# Side-chain substitutions in a minibinder against mycoredoxin 1

The starting design was a helical, 76-residue minibinder modelled against mycoredoxin 1 from Corynebacterium.

Target sequence: MSNVTIYATDWCPYCRSLLKGLDGQEYDLIDVDQDEEAGEWVKSVNDGNRIVPTVRYSDGTHATNPLAAEVIAKIEALA

Starting design: SEKLKKKIEENNPDTDGMIRAAFLKVLGREPTDEELLISHIAMMIVDGVKEKYKGLSDEEIQNKFLEDFIEKEFKN

Backbone model:
């Protein structure tokens, strides 16, 4: 199980730039259009809006539309 | 999954270009810097979008959502 879960859709253009910047990093990837529970969680942390990409970390924190560098720094802090 | 990652990586849209083109189409002008930022934020919101535009390809959904958003928020 990875320290990072990325909530995304296959049609959202902003998800690509995040994943490209995370090349070489280990993460789980969930499609919020196909996982209702995941969509509800994303809404719960974005003031009721299903916003992608949203990142969930193993320490229970999250980041909405973070830069790849922010995700990498968080992964290193969790290590 | 690997299939989702592959599909996401195959999508390489020019989001600034898409927004500017939609503004030209809907309003006949370029967006301001603020309008561009607001439009980027709107494109990250995926609530009910596939249902609203059922039957369109992913690219068509992106363009149609953006055009509708611009008309609603910035026309007049």
């Amino acid at each position: 199980m990875s320290n990072v879960t990325i909530y995304a859709t296959d049609w959202c253009p902003y998800c690509r730039s995040l994943l490209k910047g995370l090349d070489g990093q280990e993460y789980d990837l969930i499609d919020v259009d196909q996982d209702e529970e995941a969509g509800e969680w994303v809404k719960s942390v974005n003031d009721g809006n299903r916003i992608v990409p949203t990142v969930r970390y193993s320490d229970g924190t999250h980041a909405t539309n973070p830069l790849a560098a922010e995700v990498i720094a968080k992964i290193e802090a969790l290590a | 999954s690997e299939k989702l990652k592959k599909k996401i990586e195959e999508n390489n849209p020019d989001t600034d270009g898409m927004i500017r083109a939609a503004f030209l189409k809907v309003l006949g002008r370029e967006p301001t810097d603020e309008e561009l930022l607001i439009s980027h934020i709107a494109m990250m919101i995926v609530d009910g979008v596939k249902e609203k535009y059922k039957g369109l390809s992913d690219e068509e959904i992106q363009n149609k959502f953006l055009e509708d958003f611009i008309e609603k928020e910035f026309k007049n």

Binder H40, M43 and H44's predecessor in the sequence are best seen as a group: H40, M43 and M44, all in helix 3, gathered around target Y14. The backbones of binder M44 and V46 hydrogen-bonded to those of target V52 and R50, respectively. Helices 4 and 5 faced the target loop containing D10 and W11, while helix 1 lay against target R16 and L29. All structures and binding effects described here are computational estimates that only experiments could confirm.

## Step 1: H40Y

H40Y was predicted to diminish binding relative to the starting design. The histidine had both touched and hydrogen-bonded to target Y14. The variant could not be placed reliably on the target, so a poor fit for the larger ring is only an inference.

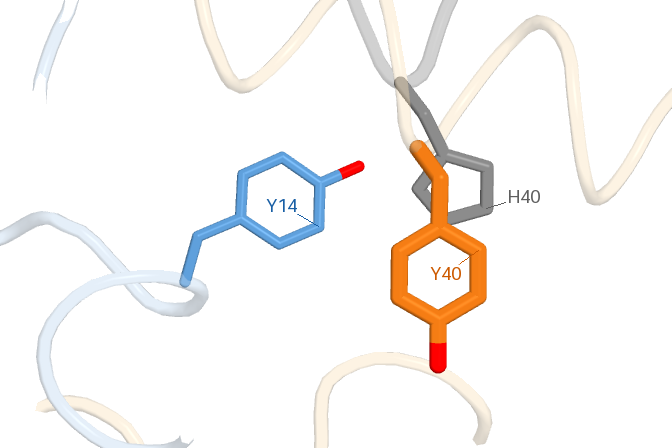
H40Y beside target Y14, with the old side chain gray, the new one orange and target residues blue. In every panel, a dashed line is a polar contact in that particular model; the text counts only contacts that most of the models share.

## Step 2: M44H

M44H outperformed the starting design in silico by a wide margin and became the current lead. Histidine kept methionine's contacts with target Y14 and N65 and its backbone pairing with target V52. Its ring also hydrogen-bonded to the V52 backbone, a polar anchor that methionine cannot supply and a likely source of the gain.

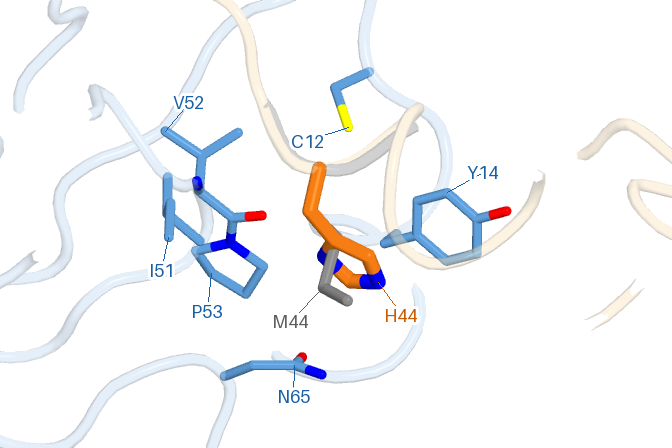
M44H among target Y14, V52 and N65.

## Step 3: M43R

With M43R, predicted affinity was far lower than for the current lead. Methionine had rested against target P13 and Y14, and no dependable binding arrangement emerged with arginine. A long, charged side chain may be ill suited to these rings.

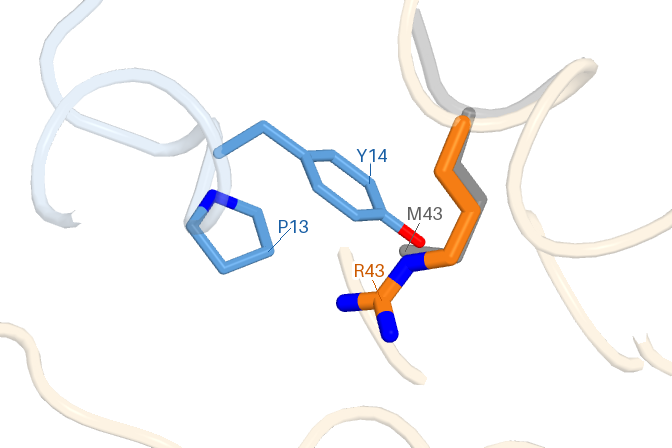
M43R near target P13 and Y14.

## Step 4: Q62F

Q62F was predicted to boost binding and was carried forward. In helix 5, glutamine had touched target P13 and hydrogen-bonded to the backbone of target W11. Phenylalanine instead lay against target W11, P13 and Y14, suggesting that covering this ring-rich patch was worth more than the bond. The binder also shifted, bringing its F65 onto target W11 and drawing its L4 away from the target.

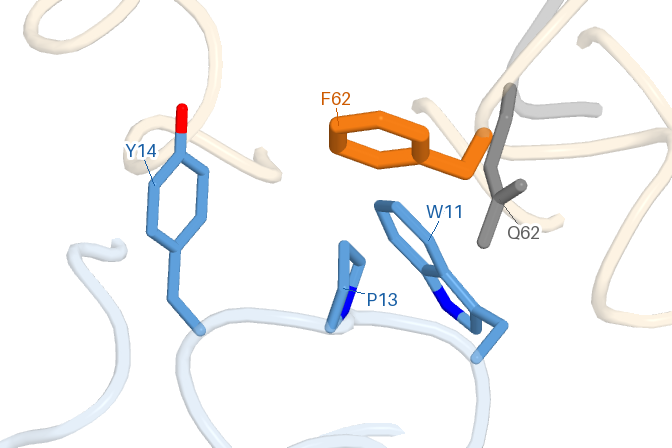
Q62F with target W11, P13 and Y14.

## Step 5: H40M

H40M gave a much poorer predicted binder than the current lead. In a shifted pose, methionine still touched target Y14 and bonded to it through the binder backbone, but histidine's side-chain hydrogen bond was gone. The backbone bond apparently could not replace it.

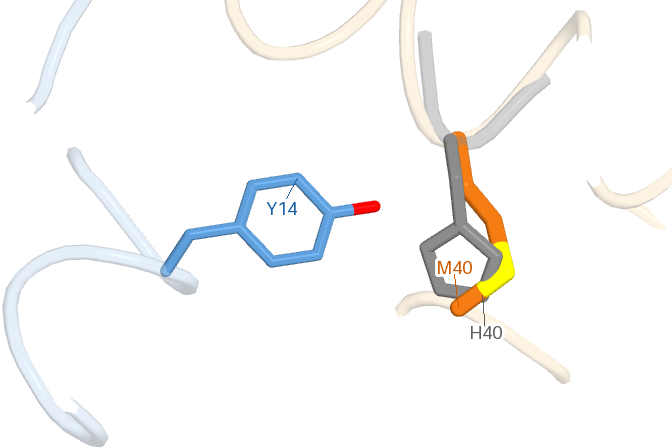
H40M next to target Y14.

## Step 6: D58R

D58R underperformed the current lead in silico. The helix 5 aspartate had contacted target D10 and W11, placing two negative charges close together. Arginine removed that repulsion and kept both contacts as the binder shifted, so the contacts do not explain the decline.

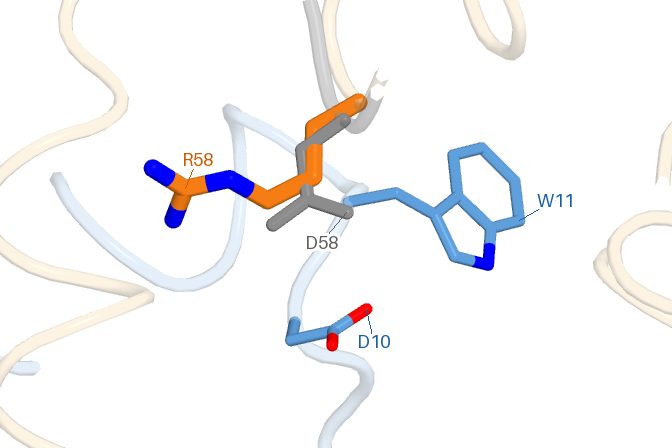
D58R beside target D10 and W11.

## Step 7: N12S, V49I and K50L

Together, N12S, V49I and K50L were predicted to diminish binding sharply. The binder adopted a different pose, with its loop residue 12 leaving target Y14 for hydrogen bonds to target D10, C12 and R16. In helix 4, position 49 lost target W11, and position 50 lost both its salt bridge to target D10 and its contact with target D33. No single substitution could be blamed.

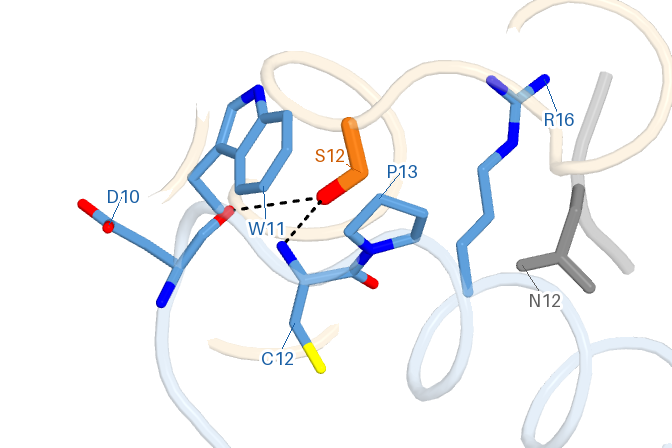
N12S near target D10, C12 and R16, with the old binder laid onto the new pose.

## Step 8: D58Y

Predicted affinity was much lower with D58Y than for the current lead. Tyrosine touched target W11 but no longer target D10. As the pose shifted, binder I61 lost target W11 and binder F62 lost target Y14, suggesting that the bulky ring unsettled helix 5.

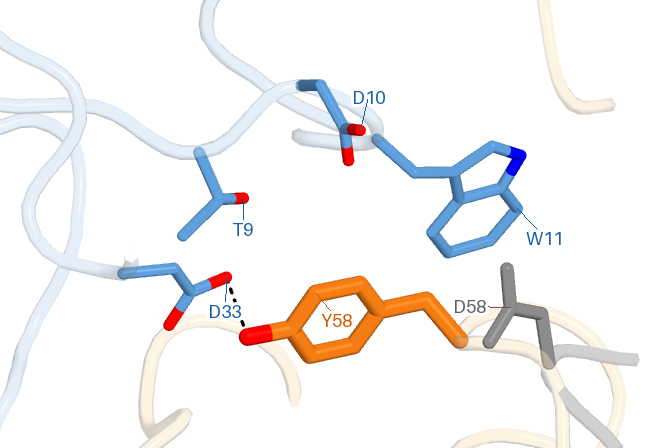
D58Y near target D10, W11 and D33, with the old binder superimposed on the new pose.

## Step 9: N11V, D58N and K72E

The combination of N11V, D58N and K72E was a better predicted binder and became the current lead. In helix 1, residue 11 exchanged target L67 for target K20, while residue 72 in helix 5 made no lasting contact in either form. Binder N58 stayed against target D10 and W11, shed the repelling charge and hydrogen-bonded to the D10 backbone. That is a plausible contribution, although this step did not isolate it.

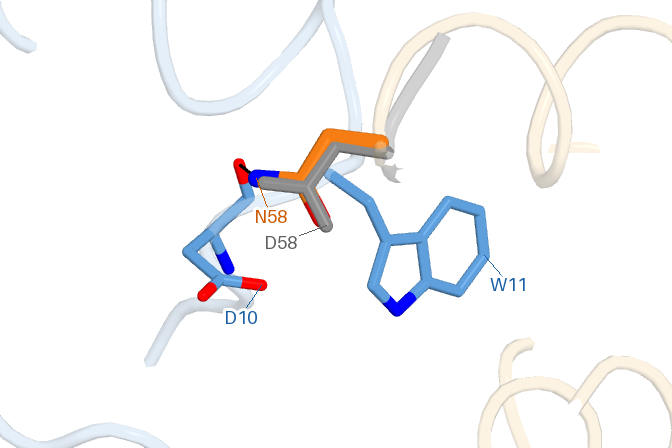
D58N with target D10 and W11.

## Step 10: V11Q, H44M and F62R

A variant carrying V11Q, H44M and F62R greatly underperformed the current lead in silico. Binder Q11 traded target K20 for hydrogen bonds to target D10 and R16. Methionine lacked the side-chain bonds that binder H44 by now made to both target V52 and N65. Binder R62 bonded to the backbone of target W11 but did not reach target Y14. The new polar contacts apparently failed to offset these losses.

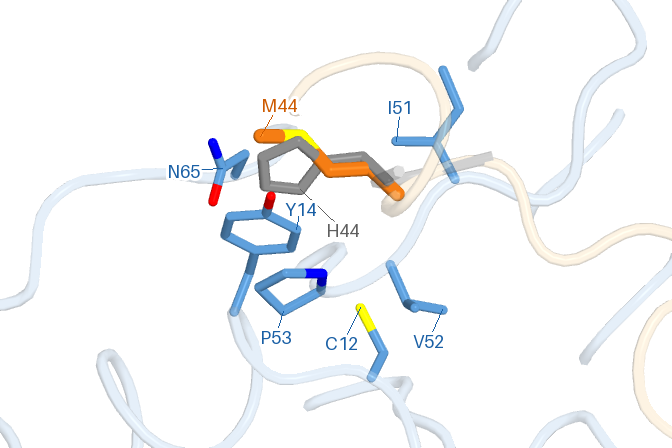
H44M beside target Y14, V52 and N65.

## Step 11: H40F

H40F was predicted to diminish binding greatly. Phenylalanine still lay against target Y14 but could not hydrogen-bond to it, and binder H44 lost its side-chain bond to target V52. Taken with the tyrosine and methionine results, this suggested that position 40 needed histidine's combination of compact shape and polarity.

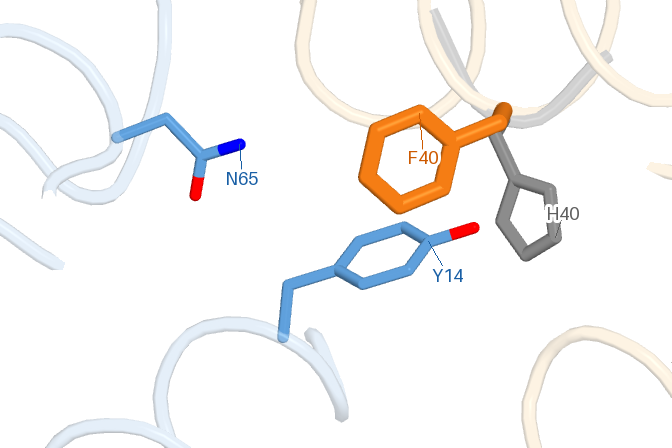
H40F near target Y14 and N65.

## Step 12: H44M, N58D and F62A

Combining H44M, N58D and F62A left predicted affinity far below that of the current lead. Binder position 44 lost its side-chain hydrogen bonds, and position 58 exchanged its bond to target D10 for charge repulsion. The small alanine at 62 only grazed target W11 and P13. Each change may have contributed.

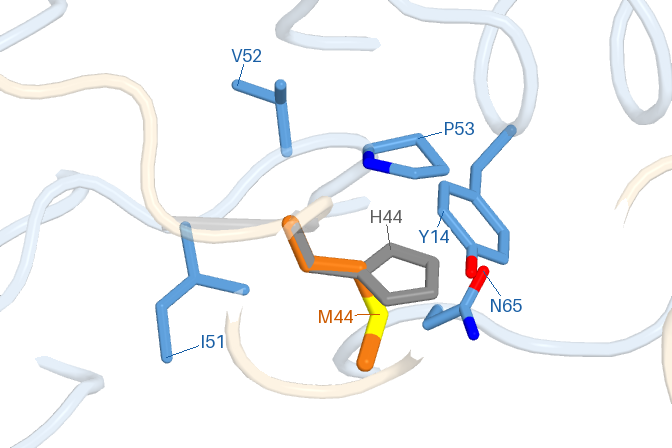
H44M with target Y14, V52, P53 and N65.

## Step 13: N12T, V46L and D47N

N12T, V46L and D47N together produced a far poorer predicted binder. Binder loop residue V46 had nestled among target T9, W11, R50 and V52, whereas leucine held no stable contact, and the backbone pairing with target R50 and V52 disappeared. Binder N47 bonded to target N49 but lost target R50, while position 12 remained marginal. Leucine may have been too large for the site, though it was not tested alone.

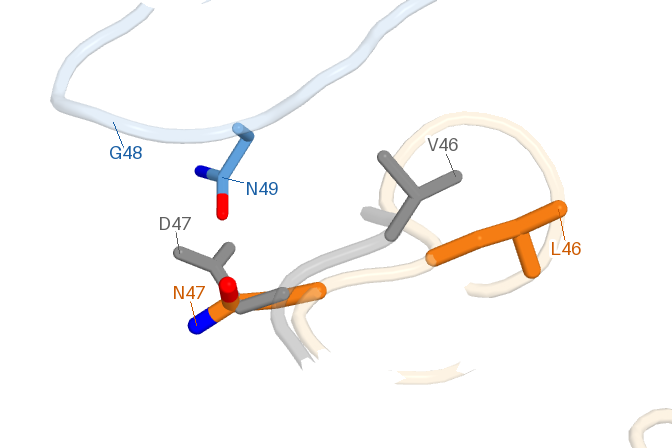
D47N and V46L near target G48 and N49, with the old binder laid onto the new pose.

## Step 14: M43W

M43W underperformed the current lead in silico by a large margin. Tryptophan reached target P13 as well as Y14, but binder I45, N58 and I61 lost packing against target N49, D10 and W11, respectively. Like arginine, it may have been too large to fit without disturbing the interface.

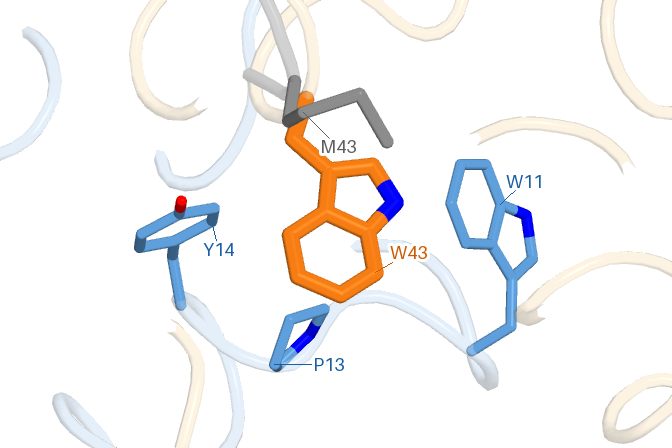
M43W among target W11, P13 and Y14.

## Step 15: V11Q, H44M and N58D

With V11Q, H44M and N58D, predicted affinity was much lower. Binder residue 11 lost target K20, residue 44 lost its side-chain bonds, and residue 58 again set a negative charge beside target D10 in place of a hydrogen bond. Keeping binder F62 was not enough to compensate.

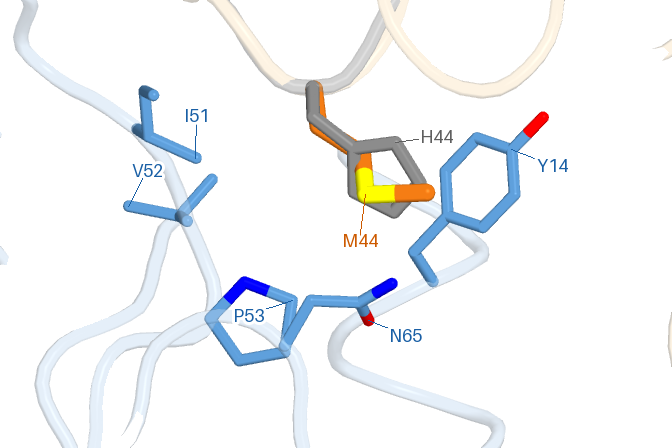
H44M near target Y14, I51, V52 and N65.

## Step 16: V11Q, H44M and F62A

The set V11Q, H44M and F62A was predicted to diminish binding strongly. Binder Q11 moved from target K20 to target W11 and R16, binder M44 lacked histidine's side-chain bonds, and binder A62 touched only target W11. Binder N58 was retained here, so it too could not sustain the interface alone.

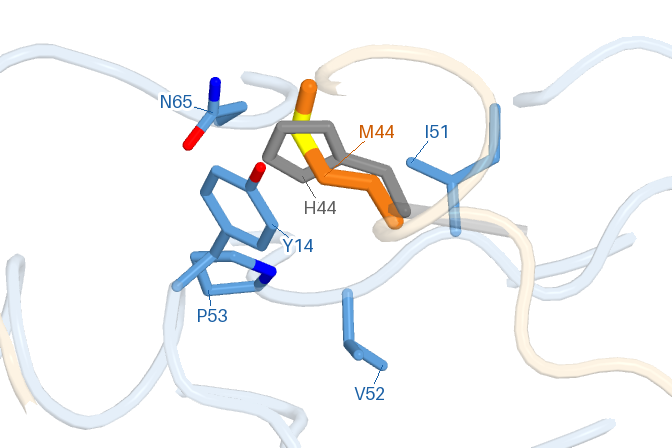
H44M alongside target Y14, V52 and N65.

## Step 17: N58H, I61G and F62S

N58H, I61G and F62S, all in helix 5, made a much poorer predicted binder. Histidine preserved asparagine's contacts, including the bond to target D10. Glycine lost target W11, and serine bonded to the W11 backbone but gave up target P13 and Y14. Reduced hydrophobic coverage was a likely cause, although the three effects were not separated.

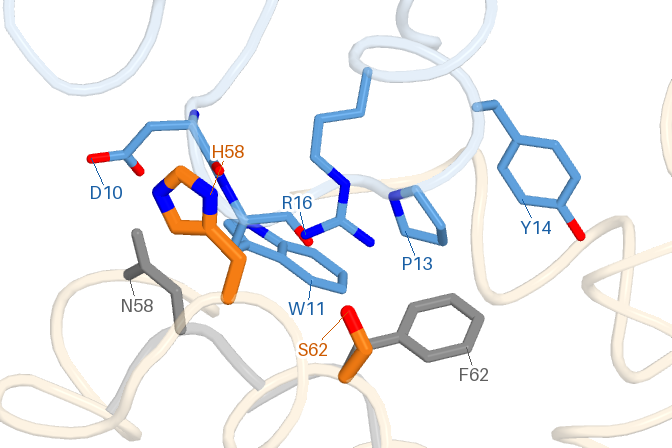
N58H and F62S with target D10, W11, P13 and Y14.

## Step 18: N58L

Predicted affinity with N58L was far lower than for the current lead. Leucine, similar in size to asparagine, still touched target D10 and W11 but could not hydrogen-bond to the D10 backbone. This suggested that the bond mattered beyond the mere removal of a negative charge, consistent with the arginine and tyrosine results.

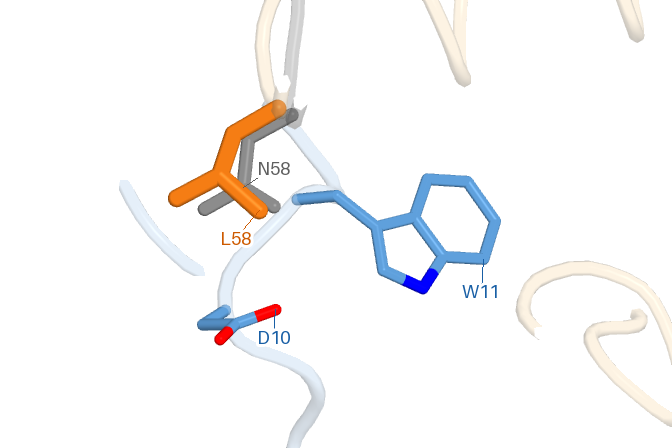
N58L beside target D10 and W11.

## The resulting design and what the target favors

The best design overall came from step 9 and carried N11V, M44H, D58N, Q62F and K72E. It far outperformed the starting design in silico, and its interface was predicted with confidence.

Final design: SEKLKKKIEEVNPDTDGMIRAAFLKVLGREPTDEELLISHIAMHIVDGVKEKYKGLSNEEIFNKFLEDFIEEEFKN

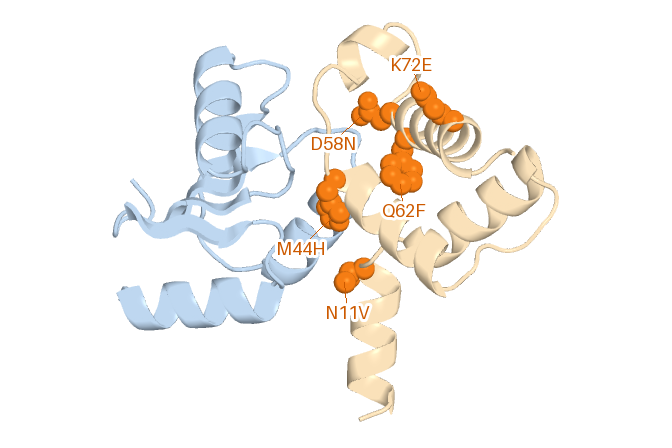
The final complex, with the target pale blue, the binder pale orange and side chains that differ from the start as orange spheres.

The predictions favored compact hydrogen-bonding side chains at three binder positions: histidine at 40 for target Y14, histidine at 44 for the target V52 backbone and N65, and asparagine at 58 for the target D10 backbone. They also favored hydrophobic cover over target W11, P13 and Y14, supplied by phenylalanine at 62 and methionine at 43, with binder V49, I61 and F65 alongside. Keeping valine at 46, with its backbone pairing, and lysine at 50, with its salt bridge, also appeared preferable, though these were changed only in combination.

The predictions disfavored replacing H40 with tyrosine, methionine or phenylalanine, enlarging residue 43, and placing arginine, tyrosine or leucine at 58. Combinations that removed the rings at 44 or 62 also fared badly. Against this target, added bulk or the removal of a repelling charge was not sufficient in itself: the models preferred side chains that fitted their site and preserved the surrounding hydrogen bonds.